# Residue substitutions in a helical minibinder against an enterobacterial morphogenetic protein

The surface covered by the binder combined two helical stretches of the target with a short loop. The loop offered an aromatic ring, a lysine and exposed backbone. The helices offered paired arginines, an aspartate and a nonpolar patch around a leucine and a tryptophan. The target was a morphogenetic protein from Enterobacterales, possibly a single domain of it. Structures and outcomes alike were computed, and nothing here was measured; whether any of these designs truly binds is unknown.

Target sequence: MKGEVKERGMIFNDEMVRAILGGNKTQTRRIVEEKFYGRAVAAELLAKHCPYGQPGDRIWVRETYRVHGKATDVATLVYRASVRNSWTEQTHRVPVEVCNKPVSEKWTPSIHMPRWASRILLEITDVRVERLRDMSEADAKAEGASPAMYKITPPEAVYRVGFGDIWRSIYGQDNWLSNPWVWVIEFKRIQE

Starting binder sequence, 63 residues: QDDIDDWTEPDAEQFANMMLEEMQEKSGGKLTIKQQRKLMSLFMNYVKERQKASKNKKKRGAL

Structure prediction before any mutation:
Amino acid sequence: MKGEVKERGMIFNDEMVRAILGGNKTQTRRIVEEKFYGRAVAAELLAKHCPYGQPGDRIWVRETYRVHGKATDVATLVYRASVRNSWTEQTHRVPVEVCNKPVSEKWTPSIHMPRWASRILLEITDVRVERLRDMSEADAKAEGASPAMYKITPPEAVYRVGFGDIWRSIYGQDNWLSNPWVWVIEFKRIQE
Amino acid sequence: QDDIDDWTEPDAEQFANMMLEEMQEKSGGKLTIKQQRKLMSLFMNYVKERQKASKNKKKRGAL
């Protein structure tokens, strides 16, 4: 029990999955819900309560997928994040006996992805609590953001502005302006 | 520095976002959602009016 590595699923959209696979994304930010605000007197202490895990724990990536086909011994899965890549890169094979889903031409949403279908395993290397908009340019780049090319974008903030666009598309402008507390989870991709 | 006539709608939206962030900080984080939406609309209209005025001046000056 004590010392056991915990493994949890986390949802990433196609763009973020591509950023992880490309080596550009090594951080993810998730909103600290109000129920956590009374758990600690300081941000450093609050990080110990992160529901997604602690350094050394693992994250299995949940993403949109489908079962492409079943052979005698293997089932072949296809991932929406990788459909523009080579067949080798877009597919993953699992033993057919663990695949309890039928072949389908329809995409299965990430929230319904079982652990056996996941192809990406991450190891948590650090957990922090920060204000969302305190992120650095390096942090925004580590989130996998693309640089923003607006006429008014300061050259030193292109990644932070790009990240702001991503955040607004997911959580809305109201949330961005509120500058919420976030769990900052740093990770590296690992092999099984 | 930048020619506002060349701003696209995304450029104007980013300007308005930057202005809203300043106003939110100035207010100590106390802008309501309704106030935020009203200010967003005002900043977007400001850009539109500046673009309209800028194009009119260029037409008069191109005699």
């Amino acid at each position: 029990m004590k010392g056991e590595v915990k493994e949890r699923g986390m949802i990433f959209n196609d763009e973020m999955v591509r950023a992880i696979l490309g080596g550009n994304k090594t951080q993810t930010r998730r909103i600290v819900e109000e129920k956590f605000y009374g758990r600690a007197v300081a941000a450093e202490l609050l990080a110990k309560h992160c529901p997604y895990g602690q350094p050394g724990d693992r994250i299995w990536v949940r993403e949109t997928y489908r079962v492409h086909g079943k052979a005698t011994d293997v089932a072949t899965l296809v991932y929406r994040a990788s459909v523009r890549n080579s067949w080798t890169e877009q597919t993953h094979r699992v033993p057919v006996e663990v695949c309890n889903k039928p072949v389908s031409e329809k995409w299965t949403p990430s929230i319904h992805m079982p652990r056996w279908a996941s192809r990406i395993l991450l190891e948590i290397t650090d957990v922090r609590v920060e204000r969302l908009r305190d992120m650095s340019e390096a942090d925004a780049k580590a989130e996998g953001a693309s640089p923003a090319m607006y006429k008014i974008t300061p050259p030193e903030a292109v990644y932070r502005v790009g990240f702001g666009d991503i955040w607004r598309s997911i959580y809305g402008q109201d949330n961005w302006l509120s500058n919420p507390w976030v769990w900052v989870i740093e990770f590296k991709r690992i092999q099984e | 520095q930048d020619d506002i006539d060349d701003w696209t709608e995304p450029d104007a939206e980013q300007f308005a976002n930057m202005m809203l962030e300043e106003m939110q900080e100035k207010s100590g984080g106390k802008l309501t959602i309704k106030q935020q939406r009203k200010l967003m609309s005002l900043f977007m209209n400001y850009v539109k009016e500046r673009q309209k005025a800028s194009k009119n001046k260029k037409k008069r000056g191109a005699l």

In the starting model, a binder loop and the beginning of binder helix 1 met the target loop. Binder D6 and W7 lay against target K151, with W7 also on I152. Binder P10 sat on target Y150, and D11 hydrogen-bonded to the backbone of K151. Further along helix 1, binder N17, L20 and E21 faced target R133, R168, Q173, W176 and L177. From helix 2, binder I33 and R37 met target D174, while Q36 lay on L177. This starting design was the first current lead.

1. The first candidate carried the substitution I to V at position 33, in binder helix 2. The isoleucine had rested against target D174. There was reason to expect that I to V at position 33 would make binding to the target neither stronger nor weaker, so the current lead was kept. V33 still rested against D174. The two side chains are both nonpolar and differ little in size, which probably explains the small effect.

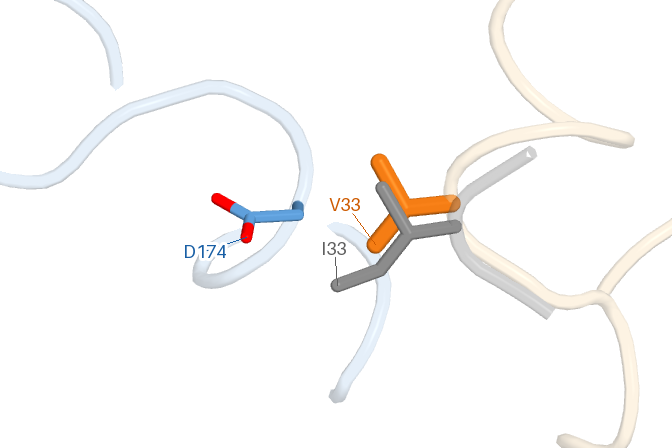
Close-up of I to V at position 33 with target D174, the old side chain in gray, the new one in orange and the target in blue. Dashes in these pictures mark polar contacts in a single prediction; the text goes by what most predictions agree on, which may be fewer bonds.

2. The next candidate carried D to N at position 2, in the loop ahead of binder helix 1. The aspartate had made only marginal contact with target K151 and I152. The binder bearing D to N at position 2 was predicted to perform like the current lead, which stayed in place. N2 made no lasting contact with the target in this model. A residue so loosely engaged before and after would be expected to matter little.

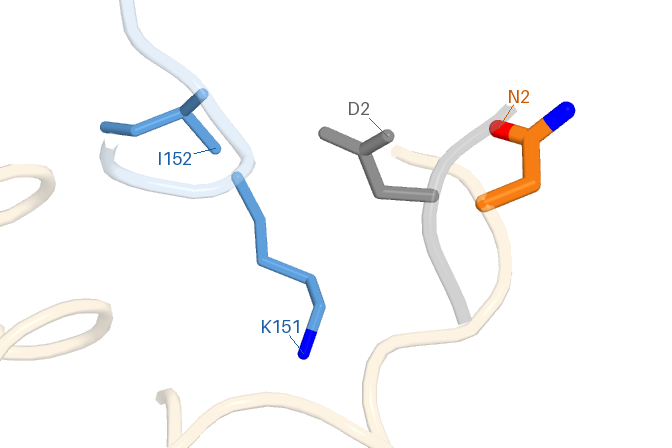
Close-up of D to N at position 2 with target K151 and I152.

3. This candidate carried D to S at position 6, in the same binder loop. The aspartate had lain against target K151, where opposite charges could attract. D to S at position 6 was predicted to be binding-neutral, and the current lead was unchanged. The model did not place S6 with any certainty. The likely inference is that the charge of D6 contributed little at this exposed edge.

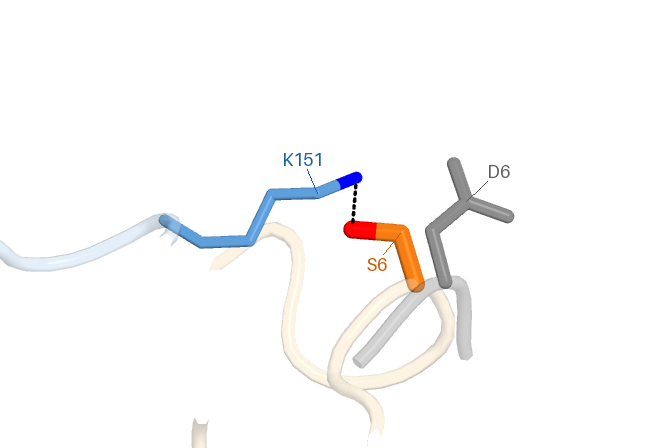
Close-up of D to S at position 6 with target K151.

4. Here the substitution was L to R at position 20, in binder helix 1. The leucine had lain against target L177, one nonpolar side chain on another. There was reason to expect that L to R at position 20 would make binding to the target weaker, and the current lead was retained. The position of R20 could not be modelled reliably. A long, charged side chain is probably a poor partner for the nonpolar L177.

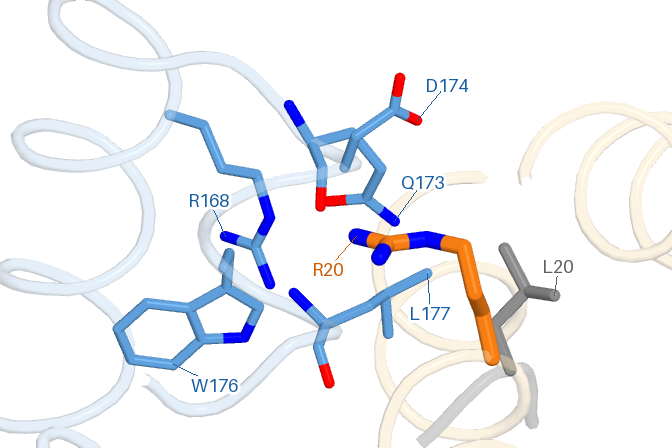
Close-up of L to R at position 20, laid onto the earlier design's pose, with target R168, Q173, D174, W176 and L177.

5. This candidate carried N to L at position 17, in the middle of binder helix 1. The asparagine had rested on target R168 and hydrogen-bonded to Q173. The binder bearing N to L at position 17 was predicted to outperform the current lead, and it became the new one. L17 made light contact with R168, Q173, W176 and L177. Elsewhere, binder I33 now also reached L177 and S178, while binder E21 lost its hydrogen bond to W176. A nonpolar side chain may suit the neighborhood of W176 and L177 better than a polar one, enough to offset the lost hydrogen bonds.

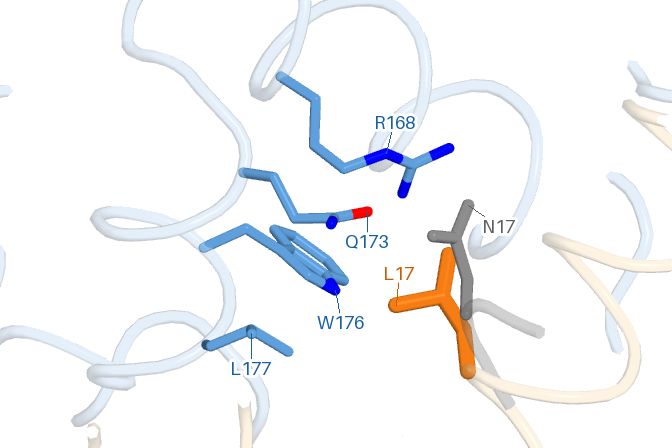
Close-up of N to L at position 17 with target R168, Q173, W176 and L177.

6. The substitution P to F at position 10 was made at the start of binder helix 1. The proline had sat against the ring of target Y150. P to F at position 10 was predicted to be a large loss for binding, and the lead with L17 was kept. No dependable placement was found for F10. Two aromatic residues can often pair well, so the likelier problem is the bulk of phenylalanine in a space that had held a compact proline.

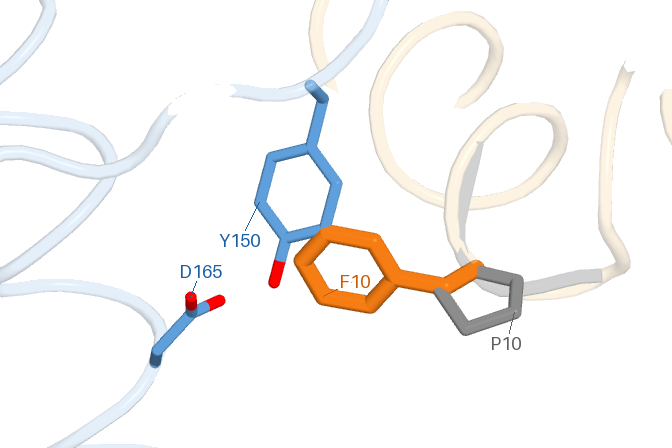
Close-up of P to F at position 10, laid onto the earlier design's pose, with target Y150 and D165.

7. I to V at position 33 was tried again, now alongside L17. In this lead, I33 touched target D174, L177 and S178. There was reason to expect that I to V at position 33 would make binding to the target stronger, and the candidate became the current lead. V33 kept its contacts with D174 and S178 but gave up L177, and binder L20 also lost its contact with L177. The contacts therefore do not explain the gain. The same substitution had been neutral beside N17, which suggests that its value depends on the surrounding residues.

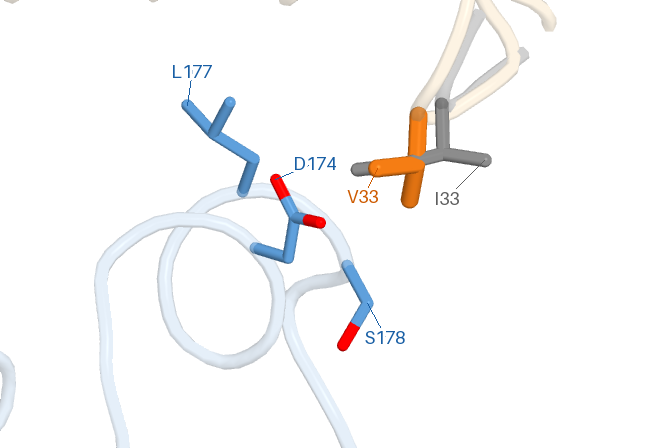
Close-up of I to V at position 33 with target D174, L177 and S178.

8. This candidate carried D to L at position 11, near the start of binder helix 1. The aspartate side chain had hydrogen-bonded to the backbone of target K151 and lain against that residue. The binder bearing D to L at position 11 was predicted to underperform the current lead by a wide margin, and it was not carried forward. L11 had no trustworthy position in the model. Leucine can neither form that hydrogen bond through its side chain nor offer a negative charge to the lysine, which probably accounts for the loss.

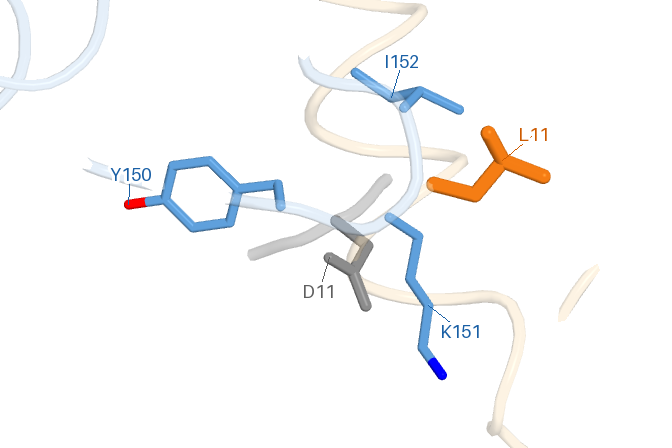
Close-up of D to L at position 11, laid onto the earlier design's pose, with target Y150, K151 and I152.

9. Here the substitution was Q to Y at position 36, in binder helix 2. The glutamine had lain on target L177 and its side chain had hydrogen-bonded to the backbone there. Q to Y at position 36 was predicted to be a large loss for binding, leaving the current lead as it was. Y36 could not be positioned with confidence. Tyrosine is bulkier and lacks the amide group of glutamine, so it probably could not replace this combination of contacts.

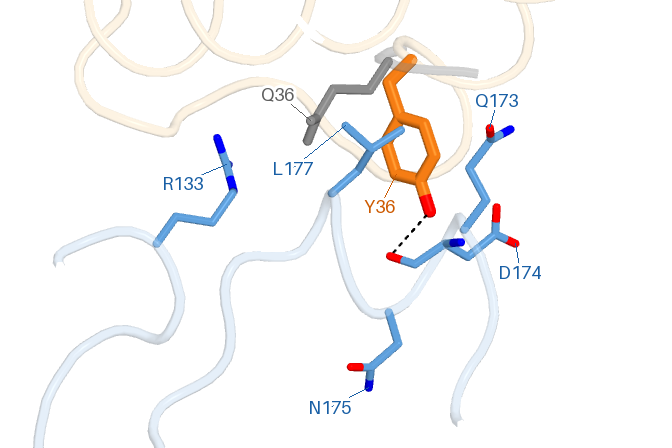
Close-up of Q to Y at position 36 with target R133, Q173, D174, N175 and L177.

10. The substitution R to L at position 37 was also made in binder helix 2. The arginine had formed a salt bridge with target D174. There was reason to expect that R to L at position 37 would make binding to the target neither stronger nor weaker, and the current lead stood. L37 lay against L177 instead. Binder E13 gained a salt bridge with target R168, and V33 now touched L177. These new contacts may have compensated for the lost charge pair.

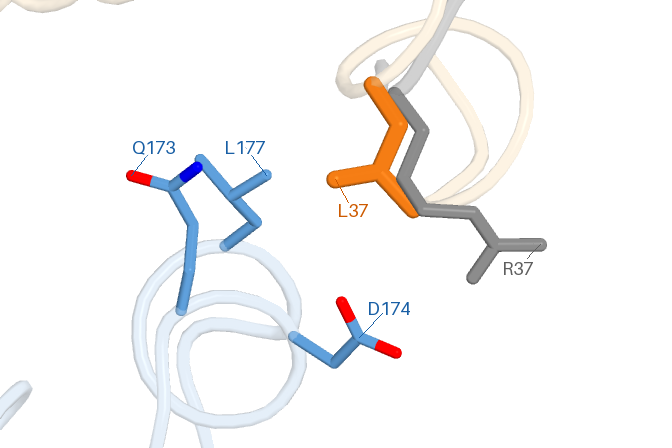
Close-up of R to L at position 37 with target Q173, D174 and L177.

11. Position 11 was revisited with D to N. The aspartate still hydrogen-bonded to the backbone of target K151 and rested on that residue. The binder bearing D to N at position 11 was predicted to fall far behind the current lead, which was retained. The model gave N11 no reliable placement. Asparagine is close to aspartate in size and remains polar, so the missing negative charge is the most likely cause; leucine at this position lacked it too.

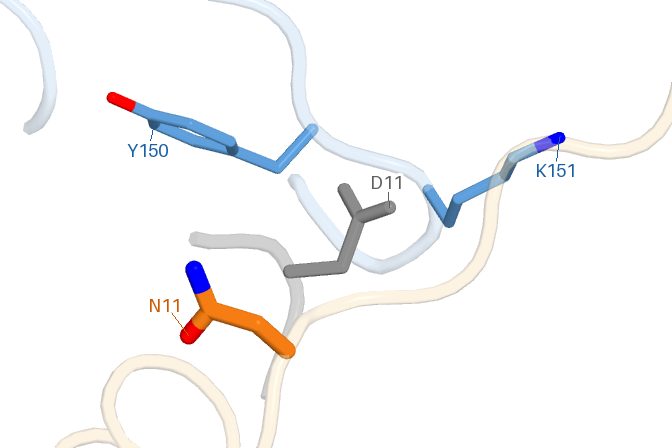
Close-up of D to N at position 11, laid onto the earlier design's pose, with target Y150 and K151.

12. D to N at position 2 returned, this time in a lead carrying L17 and V33. The aspartate had no lasting contact with the target. D to N at position 2 was predicted to be a gain for binding, and the candidate became the current lead. The N2 side chain now hydrogen-bonded to the backbone of target K151 and lay against the lysine. This new contact plausibly explains the gain, and its absence in the earlier attempt fits the neutral outcome there.

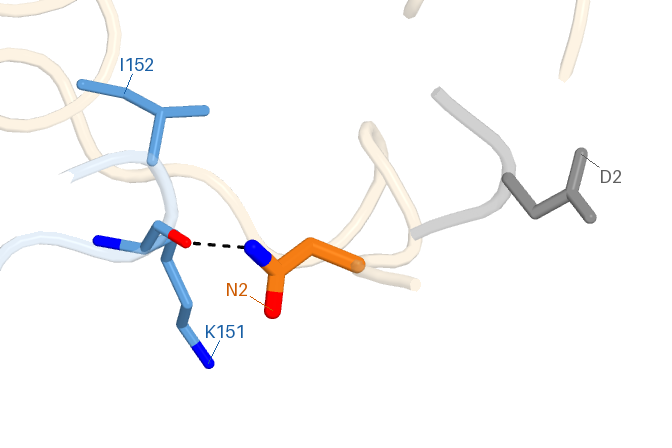
Close-up of D to N at position 2, with the old binder laid onto the new pose, and target K151 and I152.

13. This candidate carried F to Y at position 15, in binder helix 1. The phenylalanine had only grazed target I152. There was reason to expect that F to Y at position 15 would make binding to the target much weaker, so the current lead remained. Y15 was left without a dependable position. Such slight contact does not explain so large a loss; the added polar hydroxyl may simply be unwelcome in nonpolar surroundings.

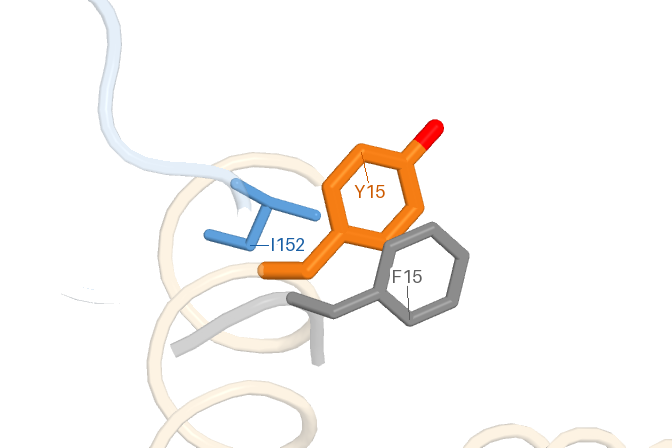
Close-up of F to Y at position 15, laid onto the earlier design's pose, with target I152.

14. P to Q at position 10 placed a polar side chain at the start of binder helix 1. The proline had rested on target Y150. The binder bearing P to Q at position 10 was predicted to perform like the current lead, which was not replaced. Q10 kept the contact with Y150. That preserved contact probably explains the neutral result, and it indicates that proline itself is not essential here.

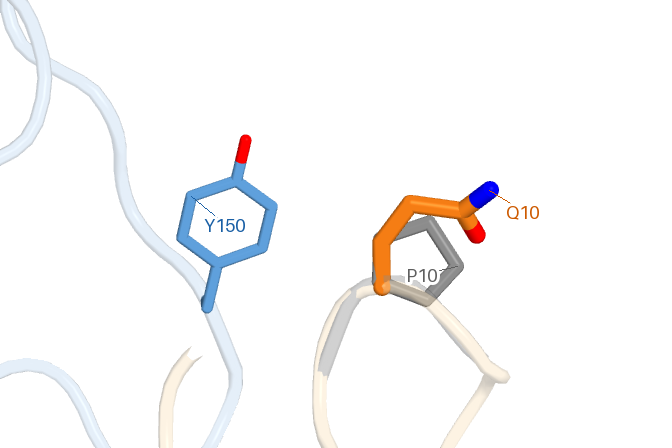
Close-up of P to Q at position 10 with target Y150.

15. The substitution L to V at position 20 returned to the middle of binder helix 1. In this lead, the leucine only brushed target L177. L to V at position 20 was predicted to be a gain for binding, and the candidate became the current lead. V20 touched L177 just as lightly, while binder L17 settled more firmly on target R168. The smaller nonpolar side chain may have let its neighbor fit better, though the contacts give only modest support for this.

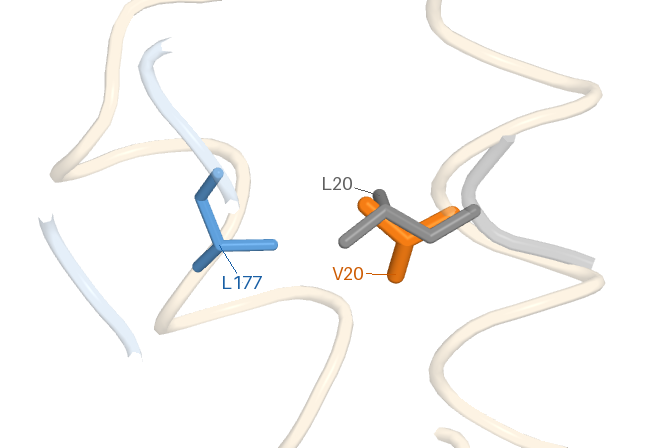
Close-up of L to V at position 20 with target L177.

16. This candidate carried V to K at position 33, in binder helix 2. The valine had lain against target D174 and S178. There was reason to expect that V to K at position 33 would make binding to the target much weaker, and the current lead was kept. K33 made only faint contact with D174, despite their opposite charges. Binder L17 gained contacts with Q173 and L177, and V20 with L177, but M18 lost P154. The long, charged lysine probably suits this site less well than a compact nonpolar residue.

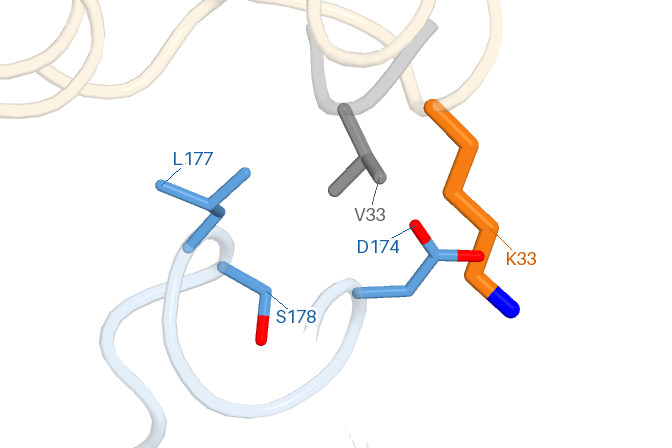
Close-up of V to K at position 33 with target D174, L177 and S178.

17. P to Q at position 10 was tested once more, now beside V20. The proline again rested on target Y150. The binder bearing P to Q at position 10 was predicted to perform like the current lead, so the proline stayed. Q10 held the same contact, and binder V33 additionally touched L177. As before, the retained contact with Y150 offers a simple explanation.

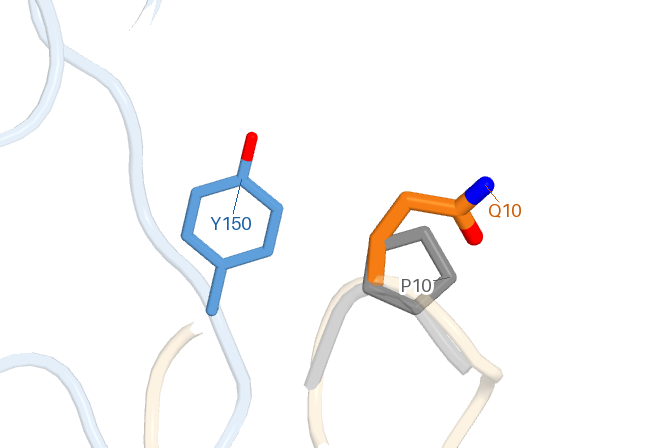
Close-up of P to Q at position 10 with target Y150.

The best design overall was therefore the lead carrying N2, L17, V20 and V33, predicted to bind far better than the starting design.

Final binder sequence: QNDIDDWTEPDAEQFALMMVEEMQEKSGGKLTVKQQRKLMSLFMNYVKERQKASKNKKKRGAL

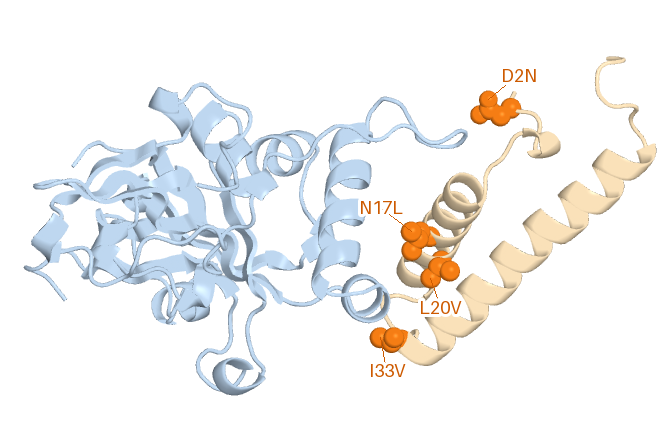
The whole final complex, with the target in pale blue, the binder in pale orange and the side chains that differ from the start as orange spheres.

What this target wants from a binder, according to the predictions, is first a firm hold on its loop. An aspartate at binder position 11 is favored for K151, since both leucine and asparagine were costly. Asparagine at position 2 can add a second hydrogen bond to the K151 backbone, although its benefit appeared only in the later lead. Position 10 accepts proline or glutamine against Y150, but not bulky phenylalanine. Position 6 tolerated the loss of its charge.

Against the target helices, the predictions favor compact nonpolar side chains: leucine at position 17, and valine at positions 20 and 33. Charged residues at 20 and 33 are best avoided. Glutamine at position 36 suits L177 and its backbone, whereas tyrosine does not. Arginine at position 37 pairs with D174, yet leucine was tolerated. Phenylalanine should be kept at position 15, for reasons the contacts leave unclear. Binder W7, Q14 and M18 also touch the target in the final model, but they were never varied, so their importance remains open.